Substitutions in a minibinder against a bacterial Rieske ferredoxin

The target is a bacterial Rieske family ferredoxin: MNARLIDLCPATDWIDVCAVDDIDEEDVLRFDHAQRTYAIYRSADSAFFATDGLCSHEAIHLADGLVMDHVIECPKHNGRFDYRTGKALGAPVCVNLKTYPVRIEAGRVQLATEA

The starting binder is: SLEKARELEERARRRMLIGYQAVKKQREKVDAKEFKRLVEEEKERQRKLLEEYKELLKGYPEMIRRLEELYELMVRLLDRKAERKKREEEAARQ

The two are predicted to dock like this:
Amino acid sequence: MNARLIDLCPATDWIDVCAVDDIDEEDVLRFDHAQRTYAIYRSADSAFFATDGLCSHEAIHLADGLVMDHVIECPKHNGRFDYRTGKALGAPVCVNLKTYPVRIEAGRVQLATEA
Amino acid sequence: SLEKARELEERARRRMLIGYQAVKKQREKVDAKEFKRLVEEEKERQRKLLEEYKELLKGYPEMIRRLEELYELMVRLLDRKAERKKREEEAARQ
Repeated sequence: MNARLIDLCPATDWIDVCAVDDIDEEDVLRFDHAQRTYAIYRSADSAFFATDGLCSHEAIHLADGLVMDHVIECPKHNGRFDYRTGKALGAPVCVNLKTYPVRIEAGRVQLATEA
Repeated sequence: SLEKARELEERARRRMLIGYQAVKKQREKVDAKEFKRLVEEEKERQRKLLEEYKELLKGYPEMIRRLEELYELMVRLLDRKAERKKREEEAARQ
């Protein structure tokens, strides 16, 4: 997923998630859409990111975890990922999370689920 | 034993996180005054939890220190949420 979706496809399905301020800085929100689940993050500097909602180690939702800087810590076994890239940061997690494009349009956070 | 101590630290962290998440989920369901009360209750619950685990982890000062750091982080995050909600309500009234 290296190309910007917006650059390649003008008919990209941007899915409405929430208002920008529905997610505090240094926090994470669960978003369910079309029988899939995602985690949406807002960094301390108000950048937005998205990953798969479930931890790759166990089927535990990352939105129930803890955001620390650019790290999301899984609520069970304290697995850690960089939520900007999805990179697993060490045991017990070793499988990266898939990430998804996020944009802000007219004060709304929007997610592209097909990259 | 070291393995048992690691399990205790992990359990303490999980209990703090669960309480934090429960309060977080109440943010949009209550007004700022009630939310502040919930935040203060959770901070006290986590303080008591920290004291409980400091006794259980006697002899493992680095694990205690990590839990103290987590507690301090939780307090900062909870206070920030209460303050932000208060300001949002004040702005909405102006």

All structures here are computed, so every effect on binding is a prediction rather than a measurement.

The starting binder serves as the first template. L70E changes a helix 3 leucine that grazes target L66, and is expected to hurt. The glutamate sits near target E73, so charge repulsion is a likely cause.

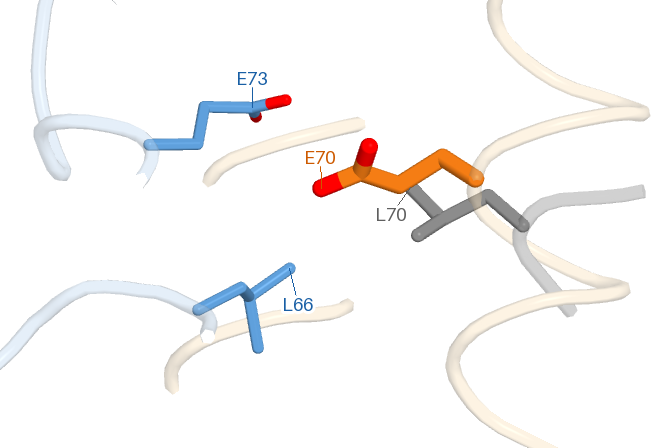
L70E near target L66 and E73, with the old side chain gray, the new one orange and target residues blue. Dashes in these pictures mark polar contacts in a single prediction; the discussion ignores those that don't recur across predictions.

R13K replaces a helix 1 arginine that forms a salt bridge with target E73. This is a predicted loss. Lysine keeps the charge but only brushes target N78, suggesting that the bridge needs arginine's longer reach.

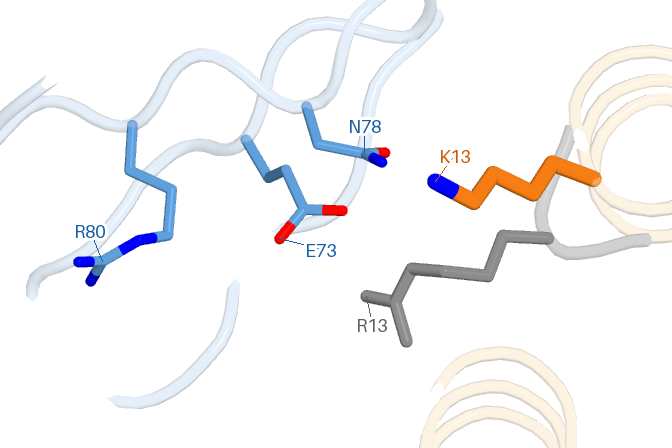
R13K with target E73, N78 and R80.

In helix 3, L77M alters a leucine in light contact with target L66. It is predicted to diminish binding. Methionine skims target E26, L66 and V67, perhaps adding flexibility without firm packing in return.

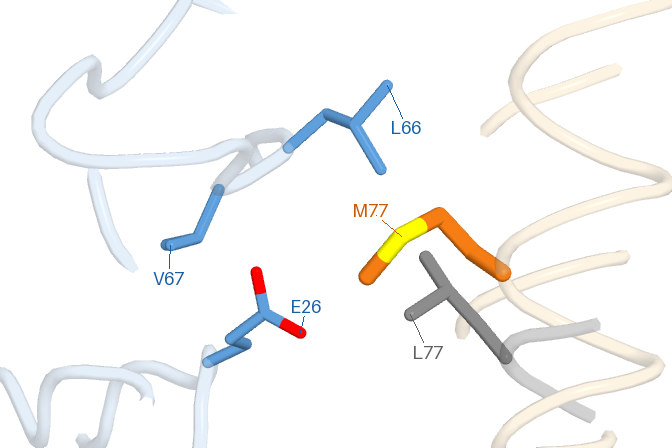
L77M with target E26, L66 and V67.

The next candidate combines Q21Y, R80I and R84L. Binder Q21, in helix 1, hydrogen bonds to the backbone of target D64 and G65. In helix 3, binder R80 pairs with target E26, and binder R84 with target D21, D24 and E25. The predicted loss is large, and no reliable bound pose emerges. Removing positive charges from an acidic patch could contribute, as could tyrosine's bulk, but the effects cannot be separated.

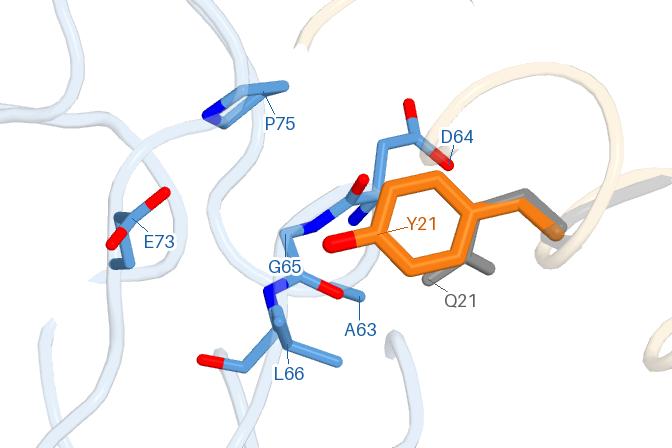
Q21Y, overlaid on the template's pose, near target D64, G65 and L66.

L70M, M74V and R84K come together in helix 3, where binder L70 grazes target L66, binder M74 packs against it, and binder R84 bridges the acidic patch. They bring a large predicted gain, and this candidate becomes the template. Binder M70 and L73 now pack against target L66, while the valine makes no stable contact. The lysine keeps the bridge to target D24 and hydrogen bonds to the backbone of target D21. Better hydrophobic packing is plausible, though no single substitution can take the credit.

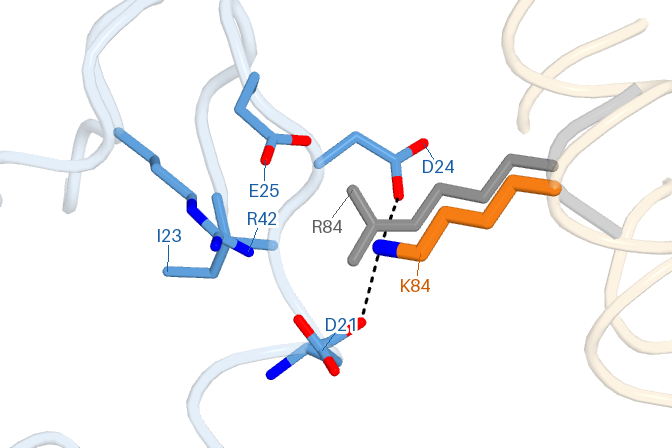
R84K with target D21, D24, E25 and R42.

R13Y puts an aromatic ring in place of the arginine paired with target E73. It is expected to hurt badly. Tyrosine lies against target E73 and N78, but the bridge is gone, as is one between binder K25 and target D64. Packing apparently cannot replace charge pairing here.

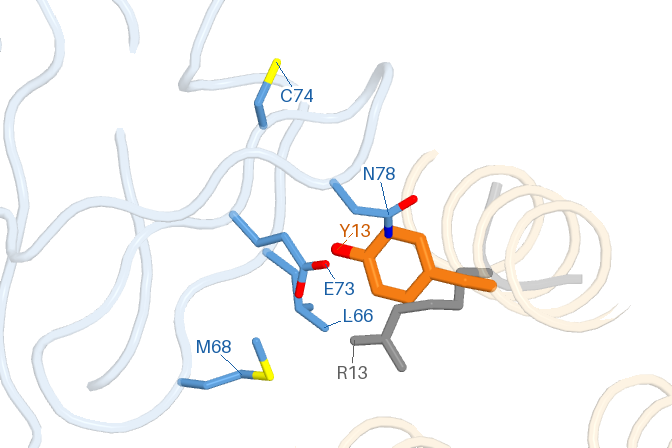
R13Y with target M68, E73 and N78.

E88N neutralizes a helix 3 glutamate that just reaches target D21. This is predicted to boost binding and joins the template. Asparagine has no lasting target contact, so the benefit probably comes from removing a negative charge beside an acidic surface.

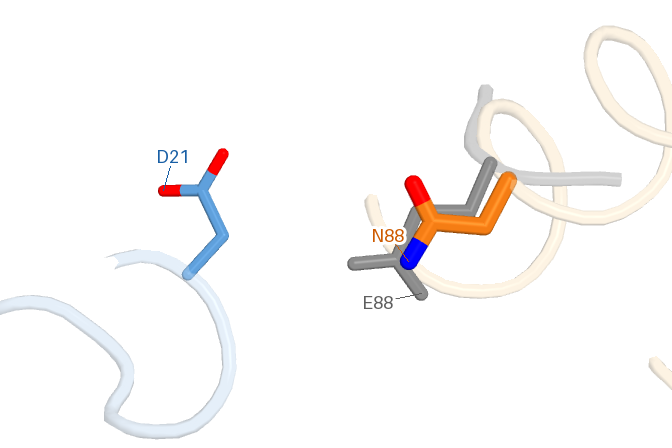
E88N with target D21.

Y20G removes a helix 1 side chain that rests on target L66. A large predicted loss follows. That packing disappears, along with polar contacts from binder K24, K25 and R80. Glycine likely leaves a gap and may also loosen the helix.

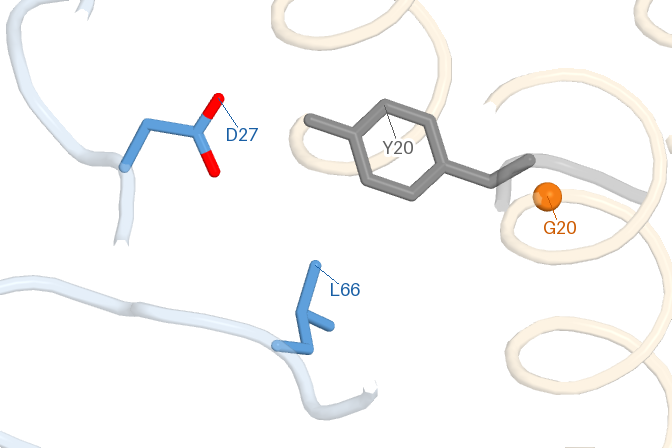
Y20G with target D27 and L66.

R27P replaces the helix 1 arginine that bridges to target D24, and is expected to hurt. Proline loses the bridge and, lacking a backbone amide hydrogen, may strain the helix. Binder R80 also trades its salt bridge with target E25 for a hydrogen bond to that residue's backbone.

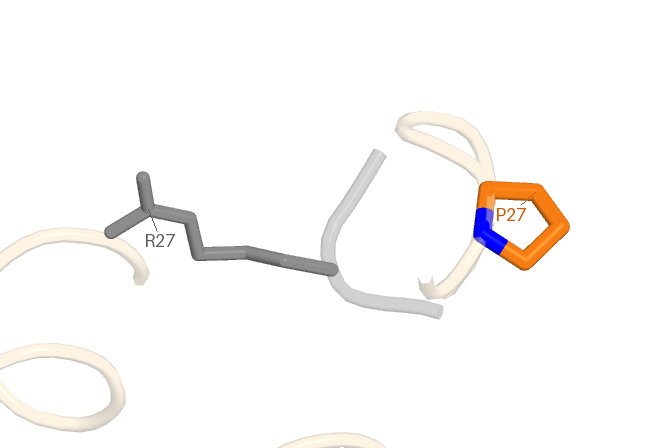
R27P, with the old binder overlaid on the new pose and no target residue close enough to draw.

R27Y exchanges the same partner of target D24 for tyrosine. Binding is predicted to diminish sharply. The ring finds no stable partner, and binder K25 loses target D64, although binder E69 gains packing against target M68. Lost charge pairing fits both substitutions at this position, but the contacts do not clearly explain why tyrosine fares worse.

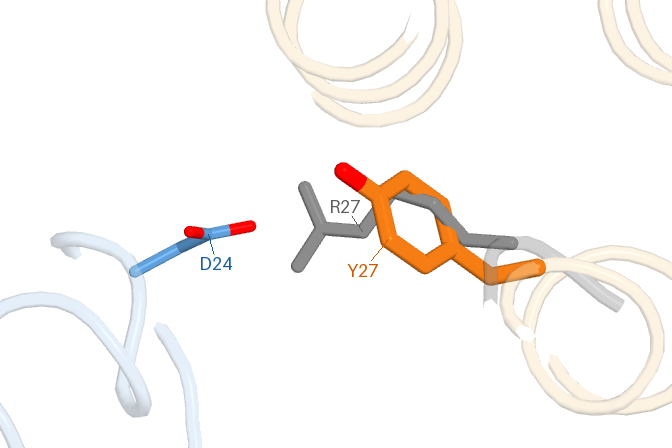
R27Y with target D24.

R13Y, Q21N and K24L all fall in helix 1. In the template, the arginine pairs with target E73, and the glutamine touches target D64 and hydrogen bonds to the backbone of target G65. The lysine bridges to target D27 and bonds to the backbone of target V28. The combination is expected to hurt greatly and yields no dependable pose. R13Y was already costly alone, so the share of the other substitutions is unknown.

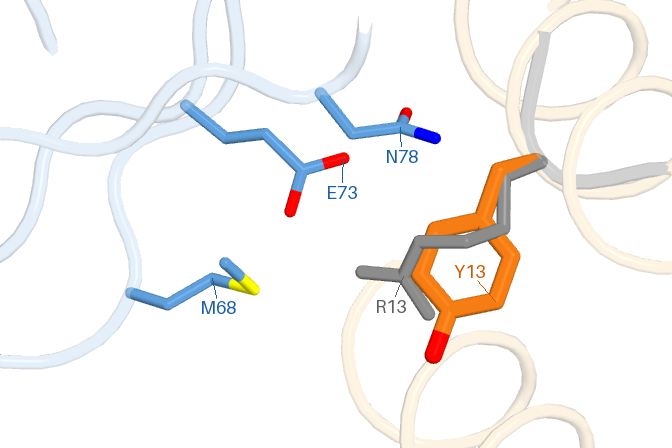
R13Y, overlaid on the template's pose, with target M68, E73 and N78.

Q21F changes only the glutamine facing target D64 and G65. The result is a large predicted loss. Phenylalanine still packs against target D64 but cannot make the backbone hydrogen bond, and binder L17, K24 and K25 all lose contacts. The ring may push this face of the helix out of position.

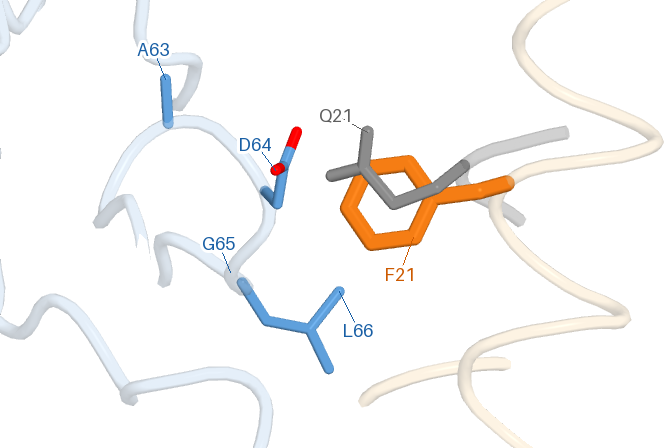
Q21F with target A63, D64, G65 and L66.

R80N replaces the binder arginine that now bridges to target E25 and E26. Predicted binding is about unchanged, and the template stays. Asparagine holds no steady contact, so these bridges seem dispensable, perhaps because water competes for them.

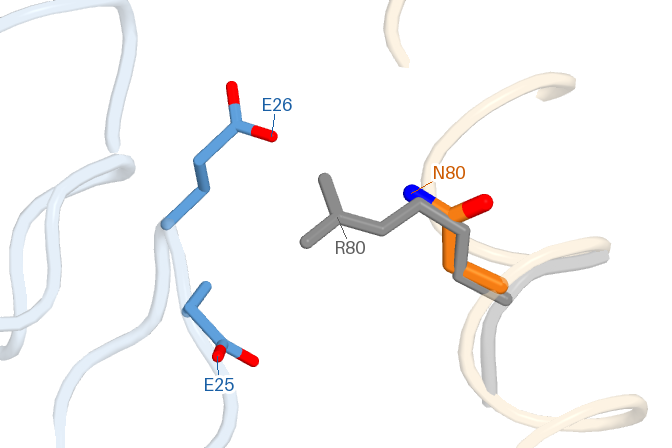
Binder R80N with target E25 and E26.

R13L swaps the partner of target E73 for an aliphatic residue. It is predicted to diminish binding substantially. Leucine only grazes target N78, and binder L17 loses its packing against target L66. As with lysine and tyrosine, the missing salt bridge is the likely problem.

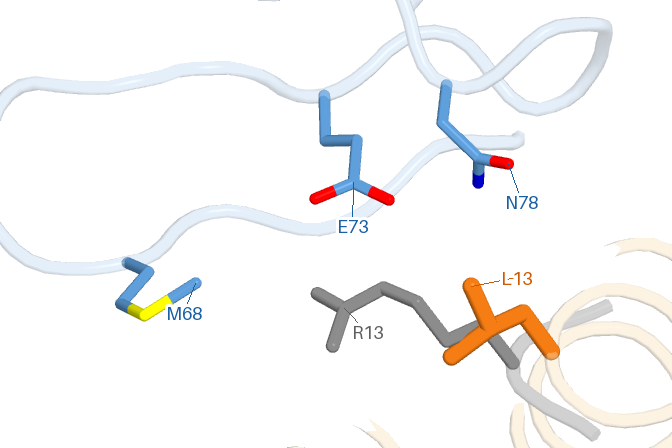
R13L with target M68, E73 and N78.

K81H alters a helix 3 lysine paired with target D24 and D27. This is expected to hurt considerably. Histidine packs against and hydrogen bonds to target D24, but the salt bridges vanish. Being shorter and mostly neutral, it probably cannot satisfy these carboxylates.

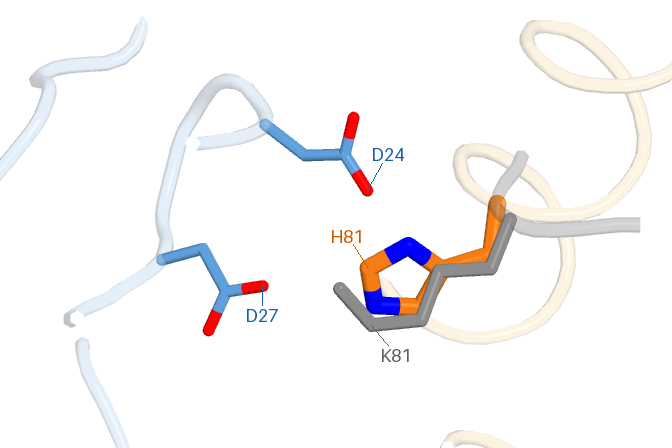
K81H with target D24 and D27.

L73H changes a helix 3 leucine lying against target L66 and M68. It is a predicted gain and enters the template. Histidine preserves that packing and adds a hydrogen bond to the backbone of target V67. Elsewhere, binder R14 and the backbone of binder E10 hydrogen bond to target N78, and binder V74 meets target L66. A ring that both packs and hydrogen bonds seems well suited to this target strand.

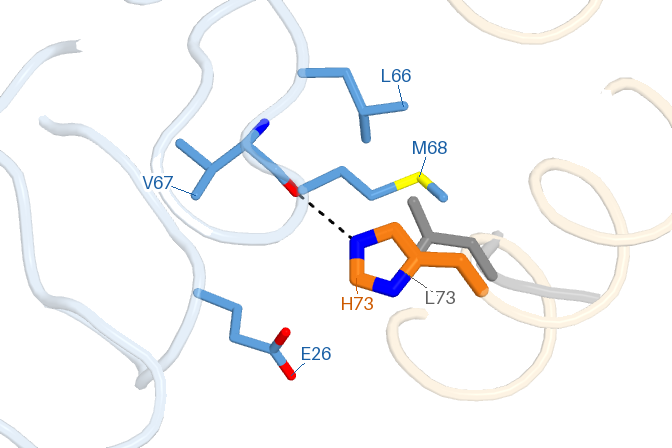
L73H with target L66, V67 and M68.

Q21V comes with G59L and Q94R, both at binder loop positions without stable target contacts. The glutamine now bonds to the backbone of target A63 and G65 and touches target D64. Little change in binding is predicted, so the template is retained. Valine keeps only the packing, while binder R14 gains contact with target P75. Unless the other substitutions compensate, this suggests that phenylalanine's trouble was bulk more than lost hydrogen bonding.

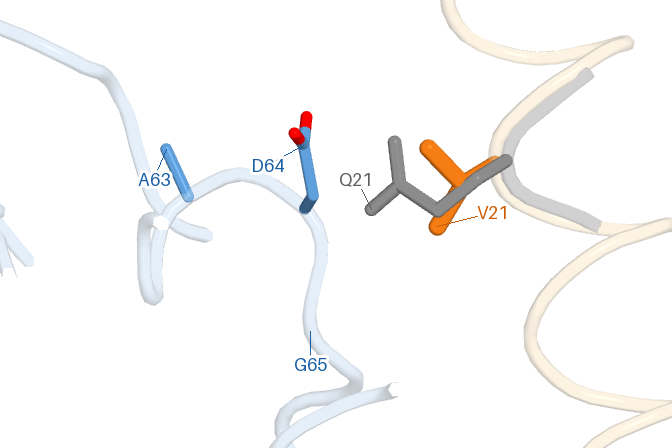
Q21V with target A63, D64 and G65.

E10G trims a helix 1 glutamate that packs against target N78 and hydrogen bonds to it through its own backbone. The predicted effect is neutral, and the substitution is not kept. Glycine scarcely reaches that residue, but new packing between binder R14 and target K76 may offset this.

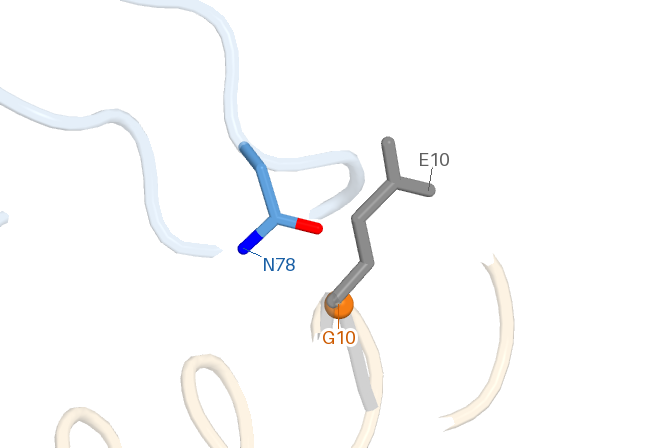
E10G with target N78.

The best design carries L70M, L73H, M74V, R84K and E88N, a large predicted gain over the start: SLEKARELEERARRRMLIGYQAVKKQREKVDAKEFKRLVEEEKERQRKLLEEYKELLKGYPEMIRRLEEMYEHVVRLLDRKAEKKKRNEEAARQ

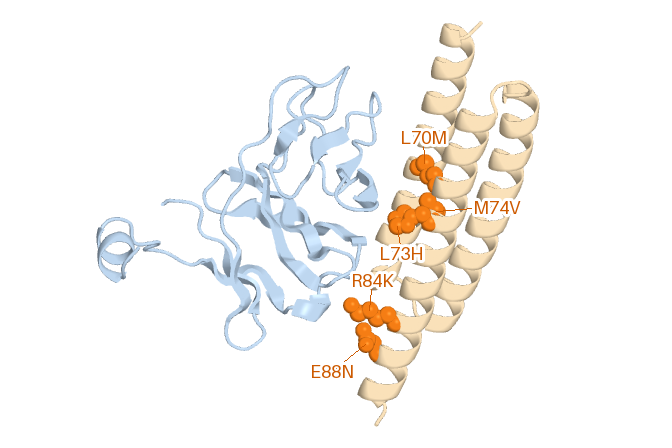
The final complex, with the target pale blue, the binder pale orange and side chains that differ from the start as orange spheres.

The predictions favor a binder that meets this target's acidic surface with well-placed positive charge: arginine at binder position 13 for target E73, arginine at 27 for target D24, and lysine at 81 for target D24 and D27. Binder K24 and K84 also form bridges, though neither is varied alone, while binder R80 appears optional. Around target L66 and M68, they favor packing from binder L17, Y20 and M70, plus a histidine at 73 that also bonds to the strand's backbone. They favor a modest side chain at binder position 21 and a neutral one at 88. They disfavor acids at binder positions 70 and 88, aromatic rings at 13, 21 and 27, methionine at 77, glycine at 20 and proline at 27.